The target is a glutamine amidotransferase-related protein from Pseudomonadota, or possibly one domain of it. Its binding site is mostly loops, with a few strand residues, and mixes hydrophobic side chains with polar and charged ones.

Target sequence: MGAQLIATALGAEVYKGHVKEIGWSRLVLNNQGLASPLRHLENVHVLHWHGDTFDIPESAKRLAGSMYYPNQAFSVGLNILALQFHAEVDPHTFERWLIGHTAELNQAQVDILTLRQENTYYGKPLQEKANLLL

The starting design is a helical, 90-residue minibinder: NNRRRRRRILLRVLKEYEPDAADLFDSVAKHPTALGTAYYILQAVLSLPPGEAERFLDRHIDFLLEFYPDIPPRVFEGFRRAYKKIIRRQ

Co-folded model of the target and the binder:
């Protein structure tokens, strides 16, 4: 379930960040992240697509960040894993996603051809490792 | 190219404001994501109002300290002090 929705439900603030983070990159995991199911994502690129961020809820444990955003994933107890990034990217629907968001991508100065090309490298490895989270 | 530019700029900032921390710069520079975050903090510090810039700075330096425990903390604290000096001049 998306991290912003879960953070709001747990009383944490969701707010606009200072840059749009759109693209493929690896997470940075702390020790708790490496001890969690996210360890399966340590060596793959995940897809970021967000301009808002959130505070970690008081009872939650931060697991992952990125270059631009310290808060990319958290857990609450053993039953909740909240993710900001996209762990499941269906290669066939990815192209529709690119086309449907062209104006946003242009405003963010994101090269659509680069995203399309990177999806051919990073999409399947992510899909395979993300299955281990479920 | 962007990595070389980020290195050059950040090293200059440390040498200007926190020369003792500048000796530790290579420990950050060999980590592209940590270097990127340190550079992103500088961009935010130069563009945000001072109160917001200080909160942004502390949040992101604390992230670097937590997520890069093998990098000497003194270099990250050096960045924090250097960036606070920049904020206070603006």
């Amino acid at each position: 379930m998306g991290a912003q929705l879960i953070a709001t439900a747990l009383g944490a603030e969701v707010y606009k960040g200072h840059v749009k983070e759109i693209g493929w990159s690896r997470l940075v995991l702390n020790n708790q992240g490496l001890a969690s199911p996210l360890r399966h994502l340590e060596n793959v690129h995940v897809l970021h697509w967000h301009g808002d961020t959130f505070d970690i809820p008081e009872s939650a444990k931060r697991l992952a960040g990125s270059m631009y955003y310290p808060n990319q994933a958290f857990s609450v107890g053993l039953n909740i894993l909240a993710l900001q990034f996209h762990a499941e990217v269906d290669p066939h629907t990815f192209e529709r996603w690119l086309i449907g968001h062209t104006a946003e991508l242009n405003q963010a100065q994101v090269d659509i051809l680069t995203l399309r090309q990177e999806n051919t490298y990073y999409g399947k490895p992510l899909q395979e490792k993300a299955n281990l989270l479920l | 190219n962007n990595r070389r530019r980020r290195r050059r700029i950040l090293l200059r900032v440390l040498k200007e404001y926190e020369p003792d921390a500048a000796d530790l710069f290579d420990s950050v520079a060999k980590h592209p994501t940590a270097l990127g975050t340190a550079y992103y903090i500088l961009q935010a510090v130069l563009s945000l109002p001072p109160g917001e810039a200080e909160r942004f700075l502390d949040r992101h330096i604390d992230f670097l300290l937590e997520f890069y425990p093998d990098i000497p903390p003194r270099v990250f604290e050096g960045f924090r002090r250097a960036y606070k000096k920049i904020i206070r001049r603006q």

None of these binders has been made or tested, so every structure and outcome is computed.

At the start, the binder's third helix lies against target Val19, Met67 and Tyr68, while its fourth runs from target His18 past Pro70 to the area around Val28 and Arg62. Both chains happen to have a Tyr68.

The first mutant swaps binder Tyr68 to Ile. In predicted binding, this is a large step backward. The tyrosine, in a loop after helix 4, rests on target Val28, whereas isoleucine makes no lasting contact, probably for lack of reach. Contacts with target Met67 and His18 disappear too.

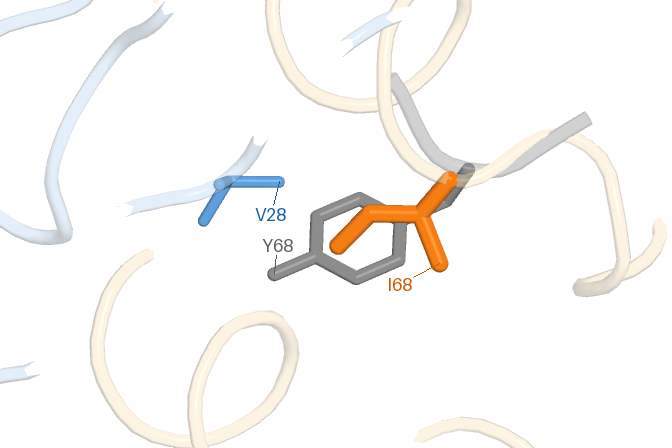
Binder Tyr68 to Ile beside target Val28, with the old side chain gray, the new one orange and the target blue. Only one of the repeated predictions is pictured each time, with dashes for its possible hydrogen bonds; the text counts only contacts that most of the models share.

Introducing Tyr40 to Leu and Phe56 to Pro into the binder sharply lowers its predicted affinity. In the starting design, Tyr40 on helix 3 covers target Val19 and Tyr68, and Phe56 on helix 4 meets target His18. The mutant cannot be placed reliably. Two aromatic rings are gone and proline tends to disrupt helices, so either swap could be responsible.

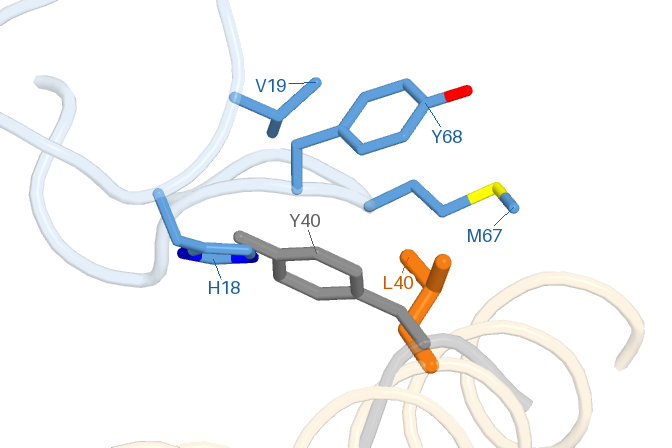
Binder Tyr40 to Leu, with target His18, Val19, Met67 and Tyr68.

Swapping binder Tyr40 to Phe likely favors complex formation. The ring keeps target Val19 and Tyr68 and adds His18, although binder Glu52 loses its hydrogen bond to that histidine. Shedding the hydroxyl may suit this largely hydrophobic patch. This mutant becomes the best design so far.

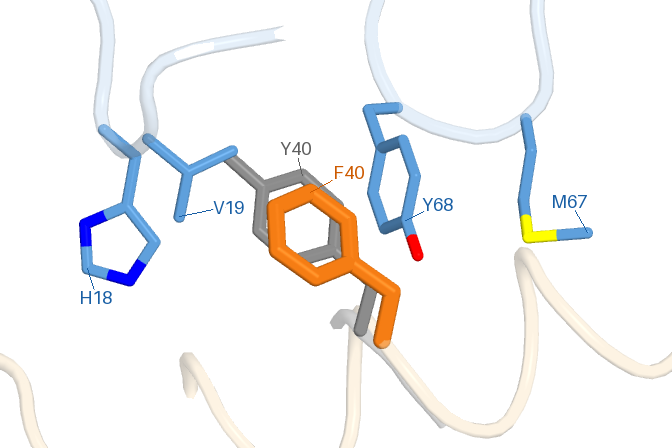
Binder Tyr40 to Phe, with target His18, Val19, Met67 and Tyr68.

The computed verdict on binder Phe40 to Met is greatly reduced binding. Methionine still reaches target His18 and Tyr68 but lets go of Val19, suggesting that a flexible chain fills this spot less well than a flat ring.

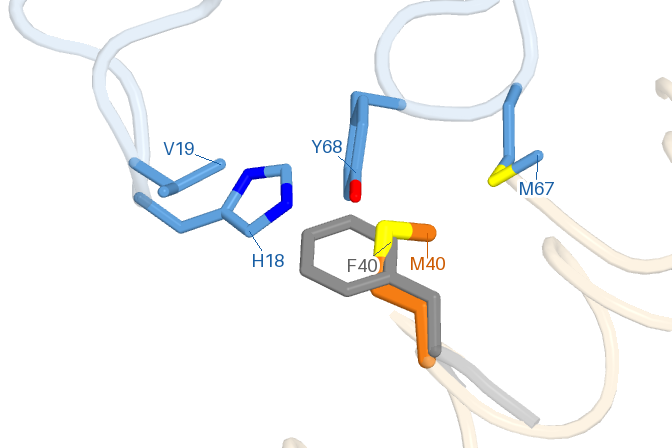
Binder Phe40 to Met, near target His18, Val19, Met67 and Tyr68.

With Thr37 to Met and Phe40 to Tyr, the binder is predicted to be far poorer than the best design so far. No convincing bound arrangement emerges. Thr37, on helix 3, hydrogen-bonds to the backbone of target Met67, and methionine has no hydroxyl for that job, though the restored tyrosine may share the blame.

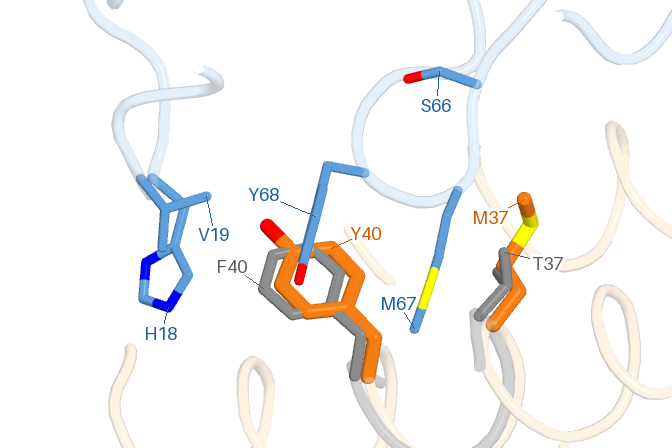
Binder Thr37 to Met and Phe40 to Tyr, with target His18, Val19, Ser66, Met67 and Tyr68.

Expected affinity after swapping binder Leu48 to Arg and Glu66 to Ala stands far below that of the best design so far. Leu48, in a loop, leans on target His18, while Glu66 on helix 4 hydrogen-bonds to target Asn30 and forms a salt bridge with Arg62. The mutant's position is uncertain, but alanine's side chain can make neither polar link, and arginine puts a charge into a packing role.

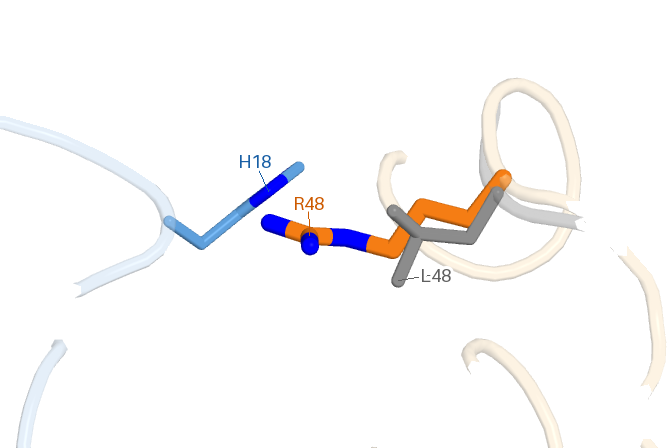
Binder Leu48 to Arg near target His18, overlaid on the earlier design's pose.

In modelled binding, swapping binder Pro32 to Leu and Glu66 to Asp is a step backward. Position 32, on helix 3, only grazes target Met67 either way, and aspartate keeps the links to target Asn30 and Arg62. The contacts don't explain the loss.

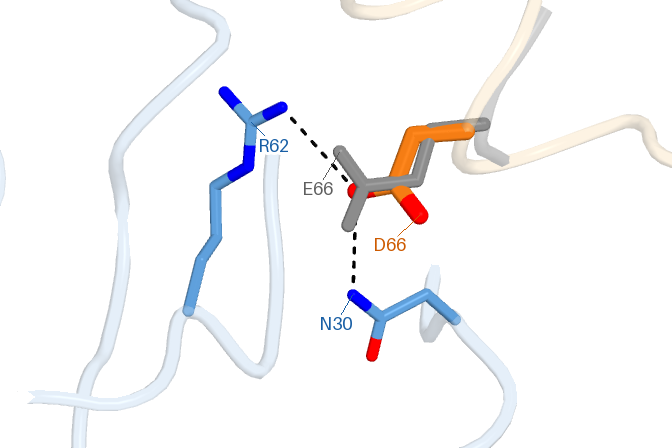
Binder Glu66 to Asp, with target Asn30 and Arg62.

Introducing Pro32 to Phe and Glu66 to His into the binder greatly lowers its predicted affinity, leaving no dependable picture of the complex. Histidine lacks the negative charge that complements target Arg62, although the added bulk near target Met67 could also matter.

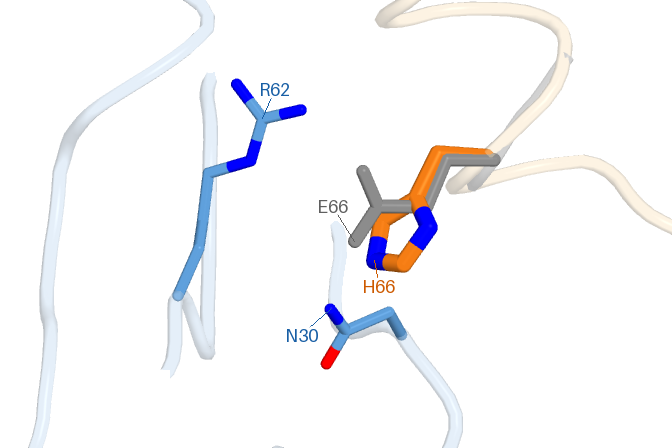
Binder Glu66 to His near target Asn30 and Arg62, overlaid on the earlier design's pose.

Swapping binder Tyr17 to Asn and Phe40 to Tyr likely leaves complex formation about the same. Position 17, on helix 1, has no stable target contact before or after. Tyr40 holds target Val19 and Tyr68 but drops His18, which regains its hydrogen bond from binder Glu52. These changes may offset each other, and neither swap is kept.

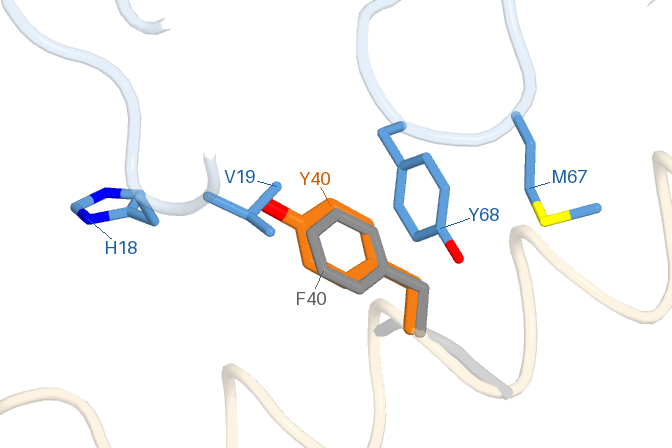
Binder Phe40 to Tyr, with target His18, Val19, Met67 and Tyr68.

For binder Glu66 to Gln with Phe67 to Ser, the predicted verdict is much weaker binding. Phe67, on helix 4, nestles among target Val28, Leu29, Asn30, Arg62, Leu63 and Ala64. Serine is probably too small for that space, and glutamine removes the charge facing Arg62. The mutant finds no clear seat on the target.

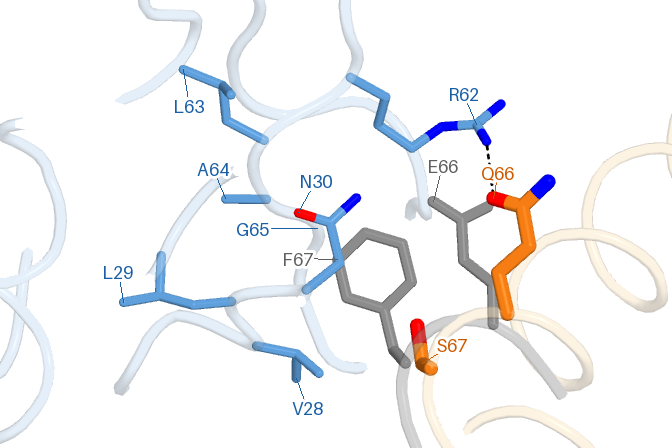
Binder Glu66 to Gln and Phe67 to Ser, with target Val28 through Asn30 and Arg62 through Gly65.

Val45 to Ile, on helix 3, is expected to make a far poorer binder than the best design so far. Neither residue steadily touches the target, so the contacts offer no explanation. The extra carbon might crowd the binder's own fold.

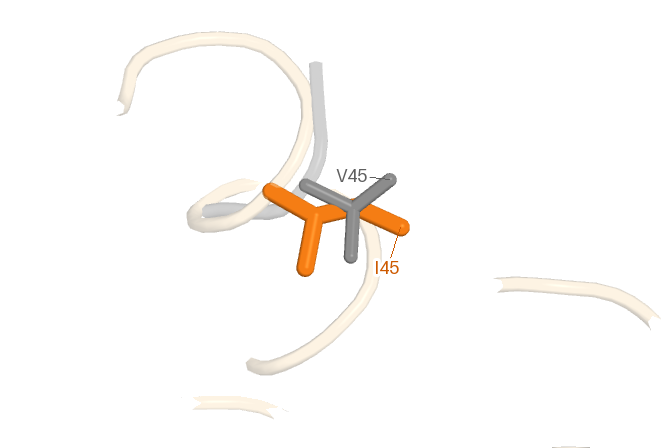
Binder Val45 to Ile, with no target residue close enough to draw.

Predicted affinity after swapping binder Phe40 to Leu stands below that of the best design so far. Like methionine, leucine keeps target His18 and Tyr68 but misses Val19, and binder Leu48 also slips off His18. Being hydrophobic seems not to be enough here.

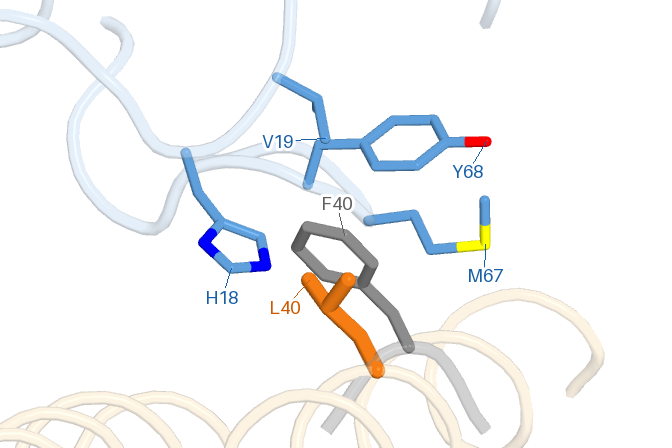
Binder Phe40 to Leu, among target His18, Val19, Met67 and Tyr68.

In terms of predicted binding, swapping binder Asp23 to Arg and Ile41 to Val is an improvement. Neither position, on helices 2 and 3 respectively, makes a lasting target contact before or after. Binder Thr33 even loses a contact with target Val28, and Phe40 one with target His18, so the interface doesn't account for the gain. Both swaps join Phe40 in the best design so far.

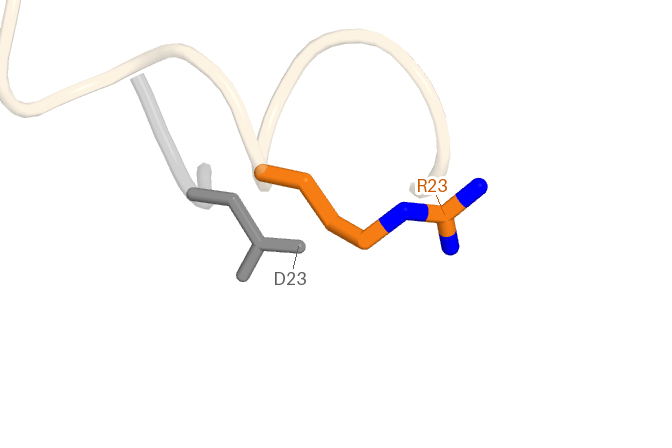
Binder Asp23 to Arg, with no target residue close enough to draw.

Swapping binder Leu48 to Thr and Phe67 to Ser likely disfavors complex formation strongly. Threonine trades packing against target His18 for a hydrogen bond, while serine merely brushes target Val28, Leu29 and Asn30. Binder Phe63 and Glu66 pick up packing against Val28 and Asn30 respectively, apparently too little to compensate.

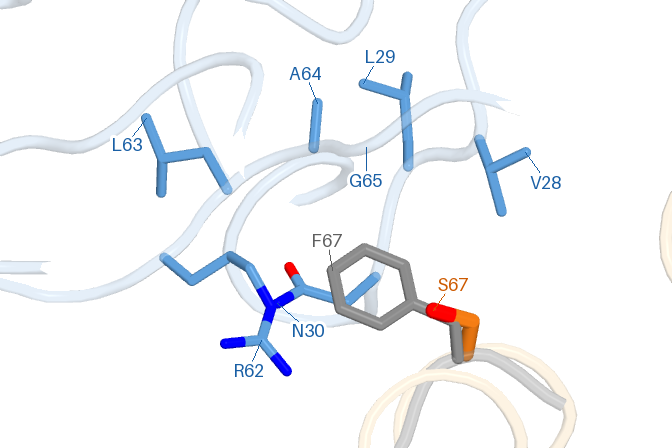
Binder Phe67 to Ser, with target Val28 through Asn30 and Arg62 through Gly65.

The modelled verdict on binder Arg59 to Ala with Phe63 to Trp, both on helix 4, is greatly reduced binding. Arg59 only skims target Tyr15, but Phe63 lies against target Gly65 and Pro70. Glycine lets a ring approach the backbone closely, perhaps leaving no room for tryptophan, though the mutant's placement is too uncertain to tell.

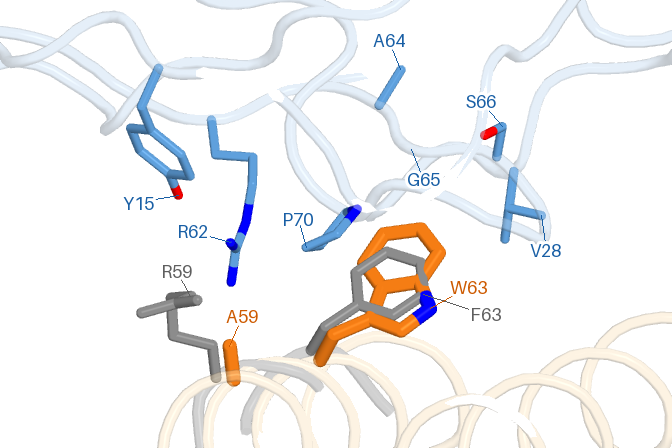
Binder Arg59 to Ala and Phe63 to Trp, with target residues including Tyr15, Gly65 and Pro70.

With Arg6 to Gln and Phe40 to Trp, the binder is predicted to be much poorer than the best design so far. Position 6, on helix 1, loses its faint touch on target Met67 and Tyr68. Tryptophan keeps target Val19 and Tyr68 and adds His18, and binder Thr33 and Glu52 regain contacts. Those gains leave the result unexplained, though the larger ring may fit with strain.

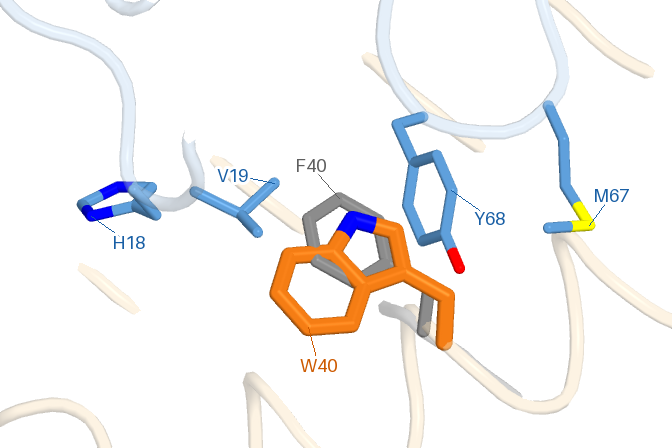
Binder Phe40 to Trp, with target His18, Val19, Met67 and Tyr68.

Computed affinity after swapping binder Thr33 to Ile and Leu48 to Met stands above that of the best design so far. On helix 3, Ile33 keeps threonine's contact with target Met67 and adds Val28, while Met48 stays against target His18. Bridging two hydrophobic side chains plausibly helps, but either swap could contribute. Both are carried forward.

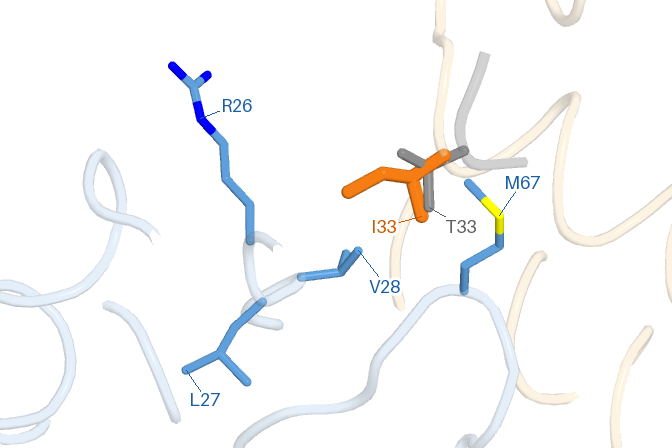
Binder Thr33 to Ile, with target Arg26, Leu27, Val28 and Met67.

In predicted binding, swapping binder Phe67 to Leu and Tyr68 to Gln is a long step backward. Leucine retains only target Val28 and Asn30 from the ring's broad footprint, and glutamine leaves Val28. Helix 3 also loses contacts with target Met67 and Val19, while binder Arg59 gains links to target Tyr15 and Asp55, suggesting that the whole binder shifts.

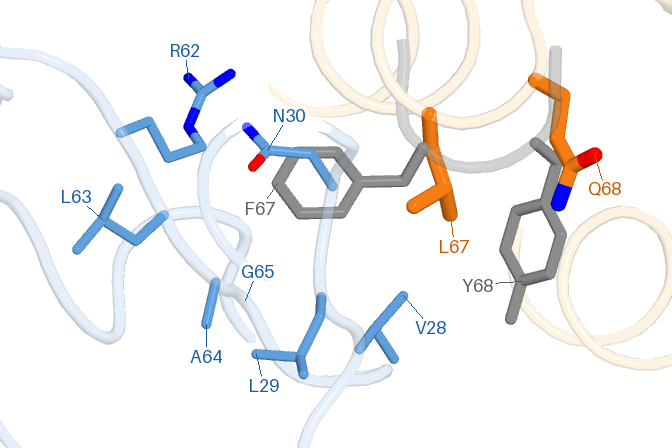
Binder Phe67 to Leu and Tyr68 to Gln, with target Val28 through Asn30 and Arg62 through Gly65.

Introducing Glu52 to Leu and Glu66 to His into the binder's fourth helix steeply lowers its expected affinity, and no trustworthy pose results. Glu52 has no steady target partner in the best design so far, so suspicion falls on losing Glu66's pairing with target Asn30 and Arg62, though that swap is not isolated.

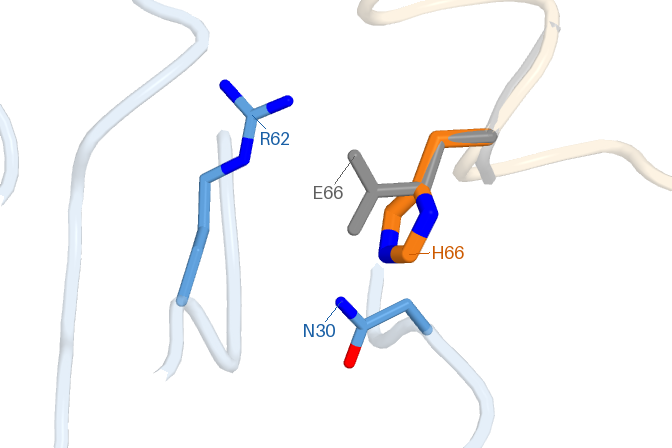
Binder Glu66 to His beside target Asn30 and Arg62, overlaid on the earlier design's pose.

The best design overall carries Asp23 to Arg, Thr33 to Ile, Tyr40 to Phe, Ile41 to Val and Leu48 to Met. It is predicted to bind far better than the start, with a confidently modelled interface.

Final sequence: NNRRRRRRILLRVLKEYEPDAARLFDSVAKHPIALGTAYFVLQAVLSMPPGEAERFLDRHIDFLLEFYPDIPPRVFEGFRRAYKKIIRRQ

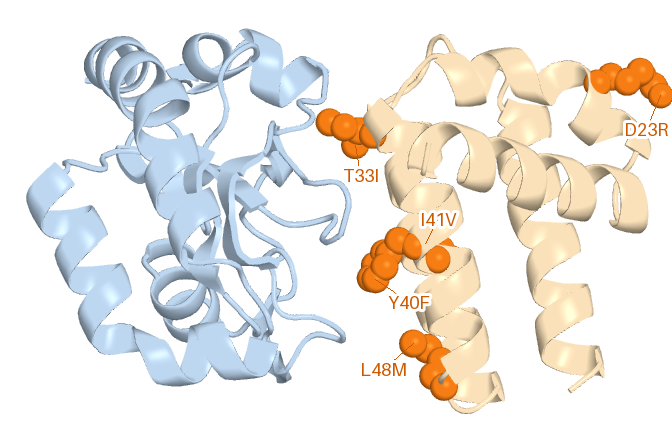
The final complex, with the target pale blue, the binder pale orange and the side chains that differ from the start as orange spheres.

Against this target, the predictions favor aromatic and hydrophobic packing supported by a few polar links. On helix 3, that means Ile33 across target Val28 and Met67, Thr37 hydrogen-bonding to the Met67 backbone, and Phe40 on target Val19 and Tyr68, with tyrosine its closest substitute. Binder Met48 and Phe56 cover target His18, and binder His60 and Phe63 meet target Pro70. Farther along, the predictions favor glutamate at binder position 66 for target Asn30 and Arg62, phenylalanine at 67 between the target's Val28 loop and Arg62 strand, and tyrosine at 68 on Val28.

They argue against non-aromatic residues at binder position 40 and isoleucine at 45 or 68. On the less direct evidence of paired swaps, they also discourage replacing Thr37 or Glu66, shrinking Phe67, putting proline at 56, and using tryptophan at 40 or 63.